User: The target is a bacterial redoxin domain-containing protein.

Target sequence: MAELRSLRDAADELAKREVVILAVSFRPPEFNRNLCAKESLNFFVLSDTDRSVLKRYGVYDAENDCARRITFLIDKNGFIRRIVRQVNPAMHGRDLVELVRRWQLGESIYRDLCARCHGADGNATDLYPNTKPLGGIGNRMSDDEIVKATIASGFVHETVLRKDEWQALAVFVSGLPLPAGEKHDARP

Starting binder: MKTLADEKVSRNALEIIIKLIKTEKGVNGPSTGIPPEILKNKKKRQKYPIKEIKKAKFTFVIFF

Co-folded model of the target and the binder:
């Protein structure tokens, strides 16, 4: 249970950043209630006894009857902004706090350097209506590919940001959602 | 197979969780920081987590 303890230790810091943790397992409600009490968990735990939520999220491993360790960052509108597929259980809470910090840094950089042309949500502004839409780009490009493409565009010189700032920008940009109208521009 | 992990676009990611809260007798925890009367009451076990999810800027959904 190293993962749950790591999340317990991080939950208050995440709450200060307006982030809630929801943990889901297929175990029965009584099992999860006892687990919450035994480990003094300070975040919500849900029981998905028929595995339907695990299956809908794409994390159910039917061969082993278990959940894959995949964590989803979801905004208040229900959009998935980031998927964490490589989870170190002992570090997971700490890694999630760092992800939120990187997101916040990347958002600030995007606002200062990118949003004038690309818009606050990655969909071009009235001022620059021909700018390429960015929504869904994280489904097509890795963080490193986003950084390289941005530098290659020539609009922001490579030396303007440190390496960690470029990575933070990529984290934020990768999470820009598709427009609410379900446009088809996210599919190359 | 169109899952949320594969589809990347979903406005219903939280709807699935909210439906689970409503159908699975509410949340099972936390044991600390929540008044016992909330934990004993099925409707409060449903309403309290939904309220917190809607108030939050982000939600991490984690599977174990």

All structures and binding effects here are computed rather than measured, and may be mistaken.

Is G33F in the binder predicted to harm or help the complex?

Advisor: Neither; it is roughly neutral. Binder G33, in a loop, has no steady contact, whereas phenylalanine lies against target N42, F43 and F44. Binder P30 meanwhile loses target N42 and F43, so the ring may simply take over existing contacts. The starting binder remains the working design.

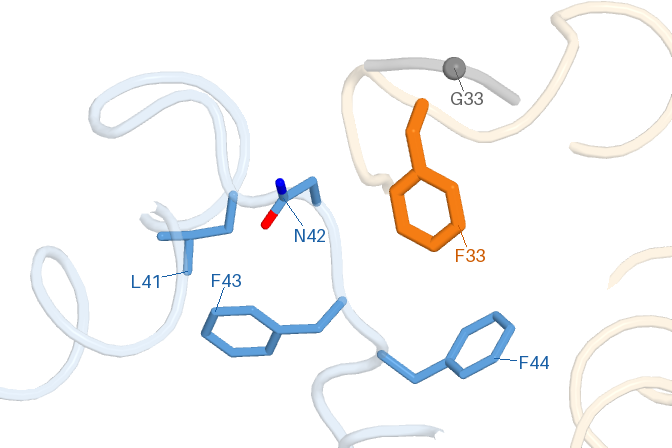
G33F near target N42, F43 and F44, with the old side chain gray, the new one orange and target residues blue. Here and below, any dashes link polar atoms that lie close in one sampled model; the text follows the consensus of the predictions, so the two can differ.

User: Is predicted binding lower or higher after K2E/R11N/G29V?

Advisor: Essentially the same. Among these loop substitutions, E2 only grazes target R56, N11 meets target F79 as arginine did, and V29 settles against target F44, which glycine merely brushed. None is kept.

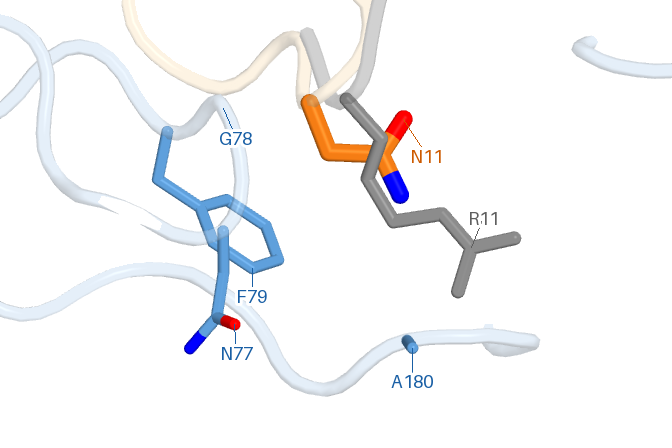
R11N near target F79 and A180.

User: What is your best estimate for P30S/G33F/F60L: does it strengthen, weaken or preserve binding?

Advisor: It strengthens binding, by this estimate, and becomes the working design. Serine in the binder's loop hydrogen-bonds to the backbone of target L41, while F33 covers target N42, F43 and F44, formerly proline's partners. In the binder's strand, L60 touches fewer residues than phenylalanine but retains target L14, V19, L73 and L96. Since G33F alone is neutral, the gain probably needs at least one of the other substitutions.

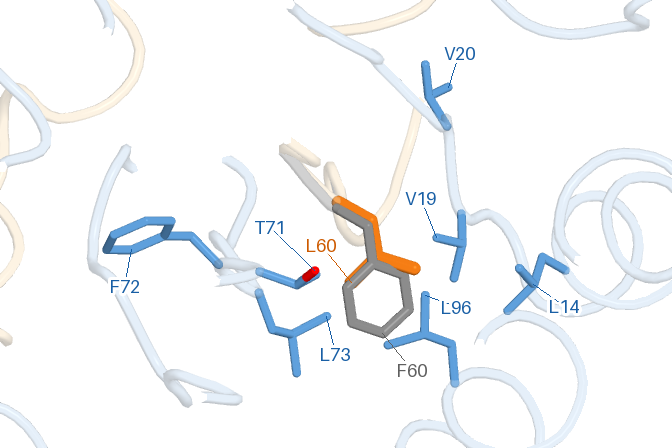
F60L among target L14, V19, L73 and L96.

User: Any predicted binding benefit from L20H?

Advisor: None. It's a liability, and is dropped. Leucine in the binder's first helix rests against target L46, S47, D48 and V53. Histidine keeps most of these and hydrogen-bonds to the S47 backbone, but its polar ring probably suits greasy L46 and V53 less well.

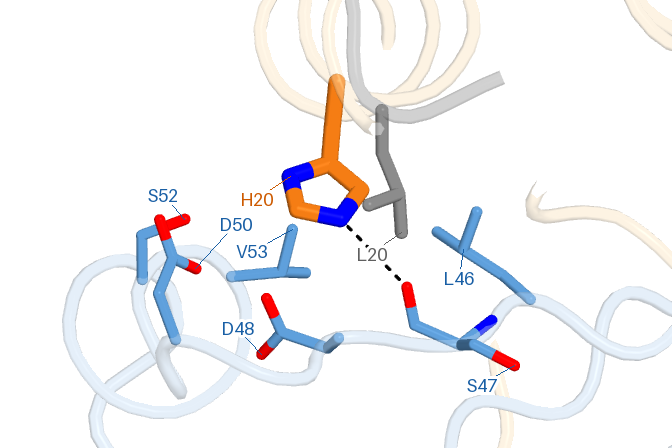
L20H beside target L46, S47 and V53.

User: True or false: relative to the working design, L4W/E52Q is expected to favor binding.

Advisor: False; predicted binding is unaffected, and neither is kept. Tryptophan in the opening loop reaches target F72, I80 and I83 but loses leucine's backbone hydrogen bond to target R56, perhaps an even trade. Binder Q52 leans on target F44 as glutamate did.

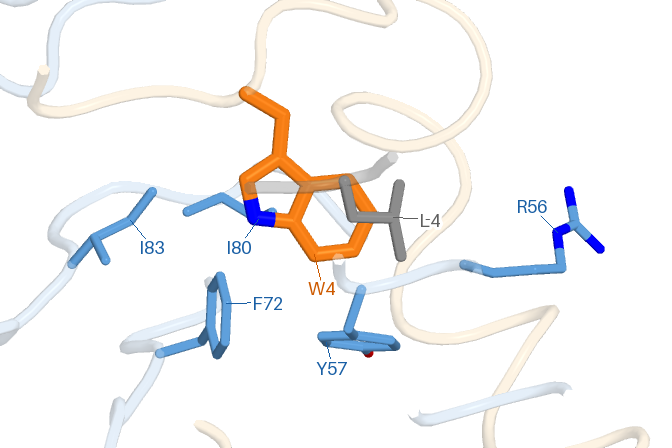
L4W near target R56, Y57 and I80, with the old binder laid onto the new pose.

User: Classify the predicted effect of L14E/K57Y on affinity: enhancing, neutral or detrimental?

Advisor: Strongly detrimental, so both are discarded. Binder L14, in the first helix, nestles against target I74 and G78, where glutamate makes only glancing contact. Binder K57, just before the strand, forms a salt bridge with target E107. Tyrosine reduces that to a hydrogen bond and loses the backbone bond to target K76. Either substitution could be responsible.

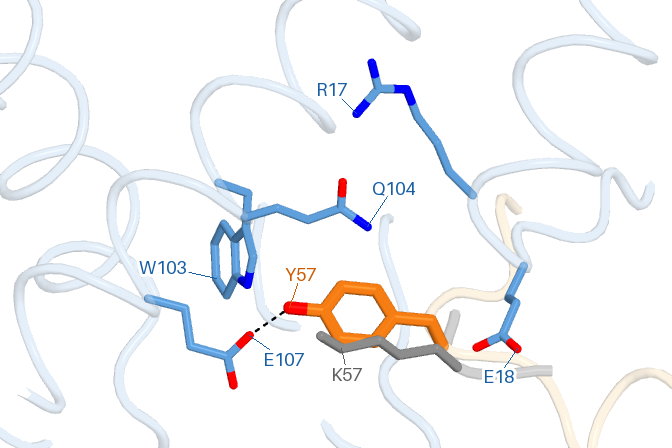
K57Y near target E18, W103 and E107.

User: Do the predictions make R11N/P49A harmful or helpful?

Advisor: Helpful, and both join the working design. N11 keeps target F79 but gives up arginine's contact with target A180. Binder A49 touches target F44 as proline did. The contacts don't explain the gain. Alanine may suit its helix better, but neither substitution is tested alone.

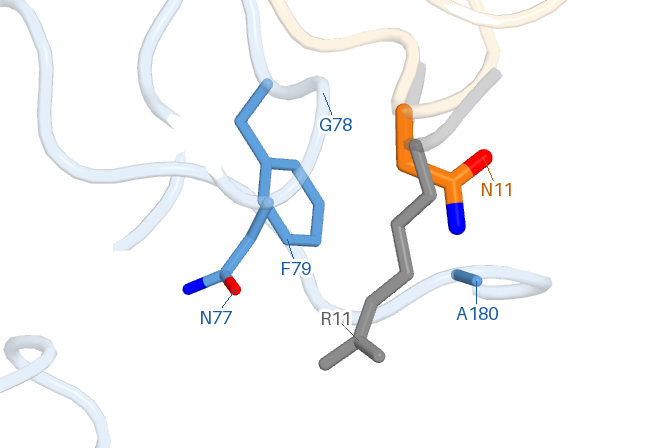
R11N beside target F79 and A180.

User: Does F33L/A49G/A56L leave predicted binding lower or higher?

Advisor: Much lower, so the working design stands. Binder L33 keeps target N42 but loses F43 and F44, and G49 scarcely reaches that same F44. Binder L56 adds target E18 to alanine's contact with V20. The opening loop also loses backbone bonds to target R56 and Y57. Uncovering the aromatic patch is one plausible cause.

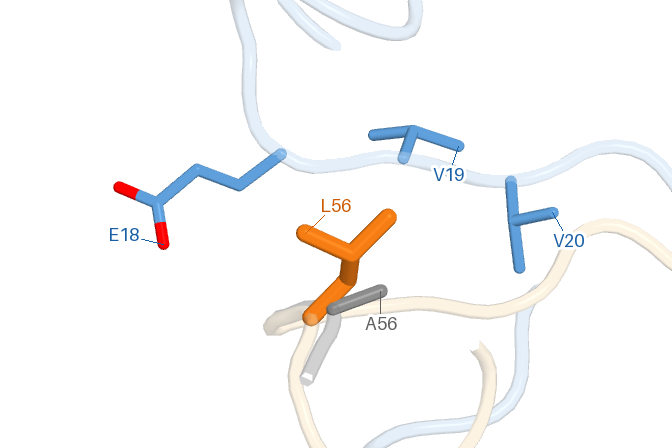
A56L near target E18 and V20.

User: Would you estimate that A5Y/I21A/F33R strengthens, weakens or preserves binding?

Advisor: It weakens binding greatly, by this estimate, and is rejected. Binder Y5 finds target I80, I83 and N139 but forfeits alanine's backbone hydrogen bonds to target Y57 and R85. Binder A21 nearly loses isoleucine's hold on target L46. Binder R33 gains a salt bridge with target D12 but abandons F43 and F44. The new contacts apparently cannot repay these combined losses.

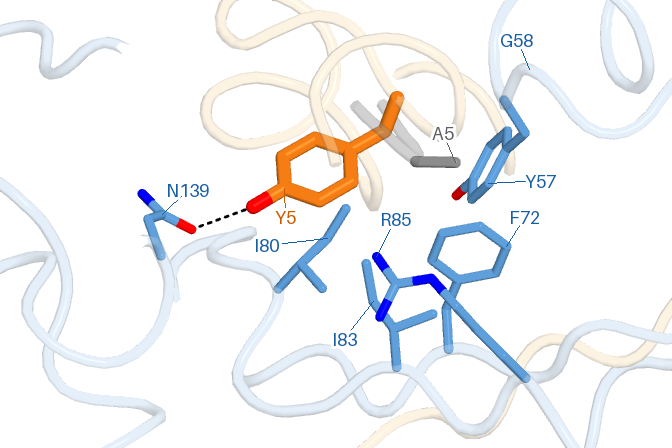
A5Y near target Y57, I83, R85 and N139.

User: Is any binding benefit expected from T32N?

Advisor: No predicted benefit, no harm. Threonine and asparagine both just skim target S40, so this loop position seems to contribute little. Threonine stays.

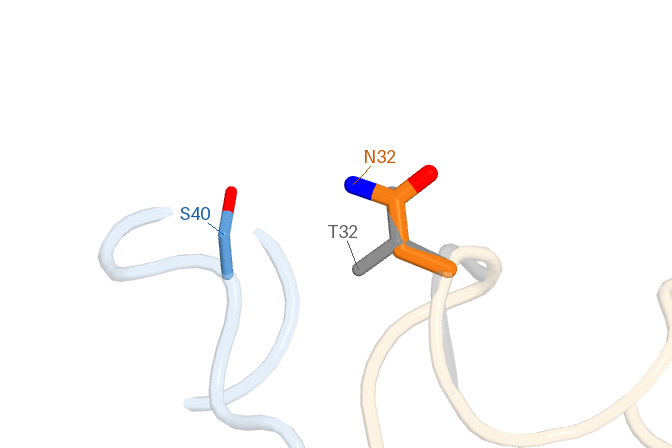
T32N beside target S40.

User: True or false: the predictions favor L4F/A56G over the working design.

Advisor: False; predicted binding is about the same, and neither is adopted. Binder F4 preserves leucine's backbone bond to target R56 and its contacts with Y57 and I80. Binder G56 loosens alanine's contact with target V20, at no evident net cost.

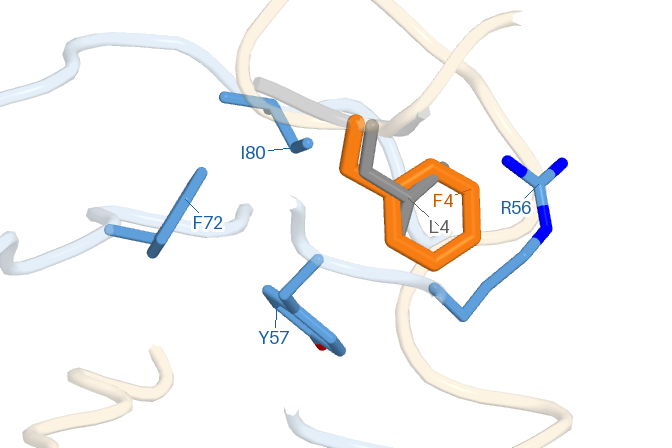
L4F near target R56, Y57 and I80.

User: Would you class N28E as enhancing, neutral or detrimental to predicted affinity?

Advisor: Enhancing, and it enters the working design. Asparagine in this binder loop already touches target N32 and R33. Glutamate gives up a hydrogen bond to target P29, keeps the backbone bond with target V45, and forms a salt bridge with R33. That charge pairing likely explains the gain.

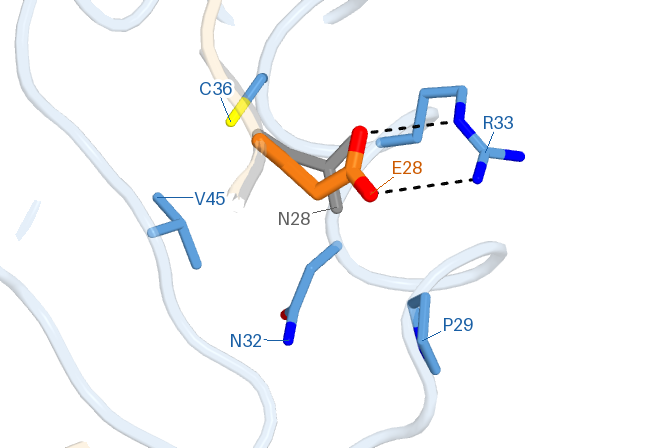
N28E beside target N32, R33 and V45.

User: Is G29W/A49I/F64I expected to harm or help the complex?

Advisor: It is predicted to be very harmful, and is set aside. Binder W29 leans on target R33 where glycine made little contact, and I49 still meets target F44. At the binder's end, isoleucine loses phenylalanine's side-chain contacts with target V24, L35 and V45. An underfilled hydrophobic pocket is plausible, though the other substitutions may share the blame.

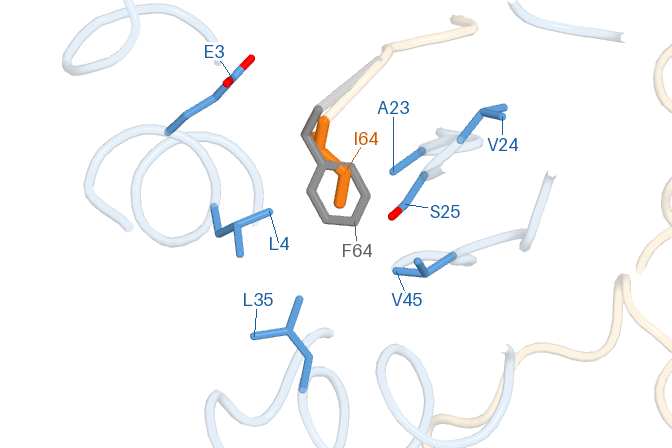
F64I among target L4, V24, L35 and V45.

User: After K2R, is predicted binding lower or higher?

Advisor: Neither; essentially the same. Lysine only brushes target R56, and arginine finds no steady partner, suggesting that this position lies at the fringe of the interface. Lysine stays.

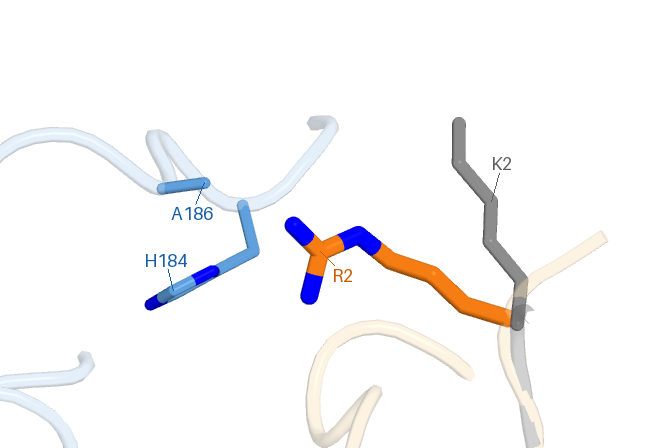
K2R with target H184 and A186.

User: By your estimate, does L14P/V27A strengthen, weaken or preserve binding?

Advisor: It sharply weakens predicted binding, so neither is retained. Binder P14 keeps target I74 and G78 but loses K76, and proline, lacking a backbone NH, may distort the helix. In the following loop, A27 keeps target F44 but loses valine's contact with L46. Their separate effects are unknown.

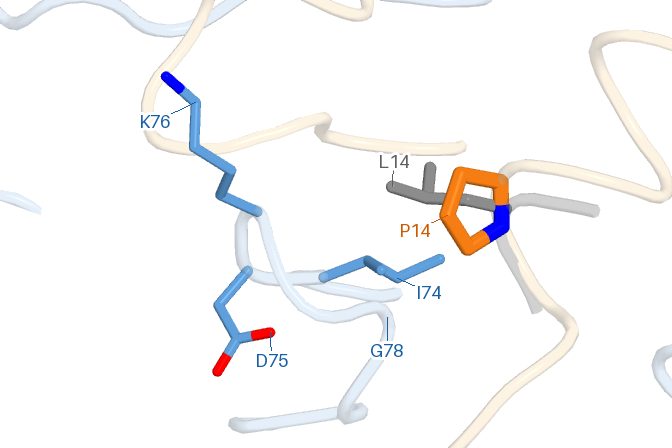
L14P near target I74, K76 and G78.

User: Does S30D/I34V/L60I bring any predicted binding benefit?

Advisor: None; it's a predicted liability and is dropped. Binder D30 bonds to target L41 through its backbone, but loses serine's side-chain hydrogen bond there and the contact with target C36. Shorter V34 hardly reaches target F44, and I60 loses target L14. These small losses may add up.

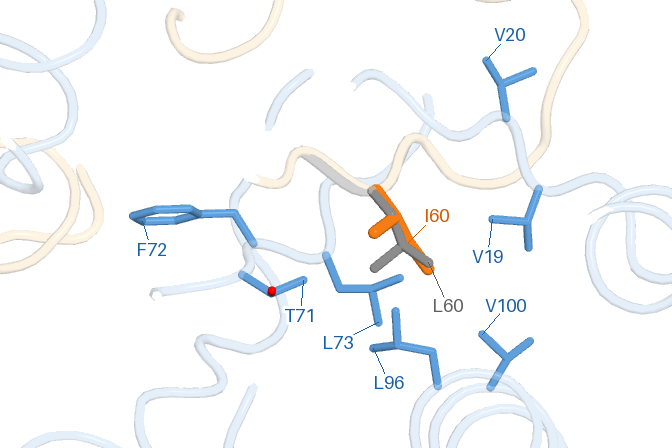
L60I near target V19, L73 and L96.

User: Which design comes out best, and what does this target want?

Advisor: The best carries R11N/N28E/P30S/G33F/P49A/F60L and is predicted to bind far better than the start.

Final binder: MKTLADEKVSNNALEIIIKLIKTEKGVEGSSTFIPPEILKNKKKRQKYAIKEIKKAKFTLVIFF

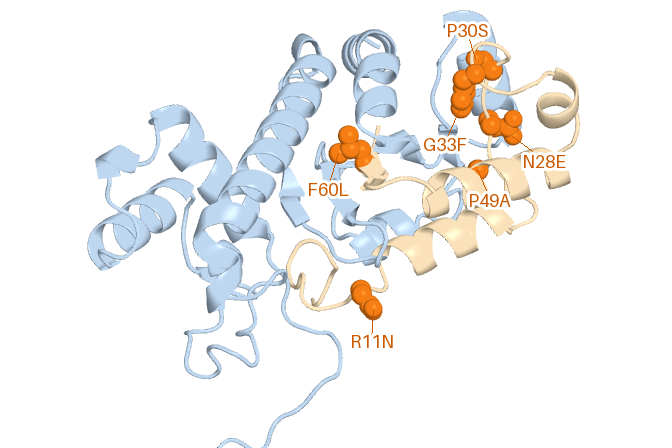
The final complex, with the target pale blue, the binder pale orange and the changed side chains as orange spheres.

The predictions favor a hydrophobic binder strand, F58 through F63, whose backbone pairs with target V20, L22, V24, F72 and I74, followed by a large aromatic at binder position 64. They also favor nonpolar helix residues at binder positions 14, 17, 20 and 21, against target I74, Y57, V53 and L46.

The clearest single gain is glutamate at binder position 28, facing target R33. The preferred combination also has S30 bonding to the target backbone, F33 and I34 covering target F44, A49 in the helix, leucine at 60, and K57 paired with target E107. Binder positions 2, 4 and 32 tolerate the changes tried.

The predictions disfavor histidine at binder position 20. With less certainty, because these substitutions come in groups, they argue against charge or proline at 14, bulk at 5, replacing F33, and shrinking the side chains at 21, 27, 34 or 64.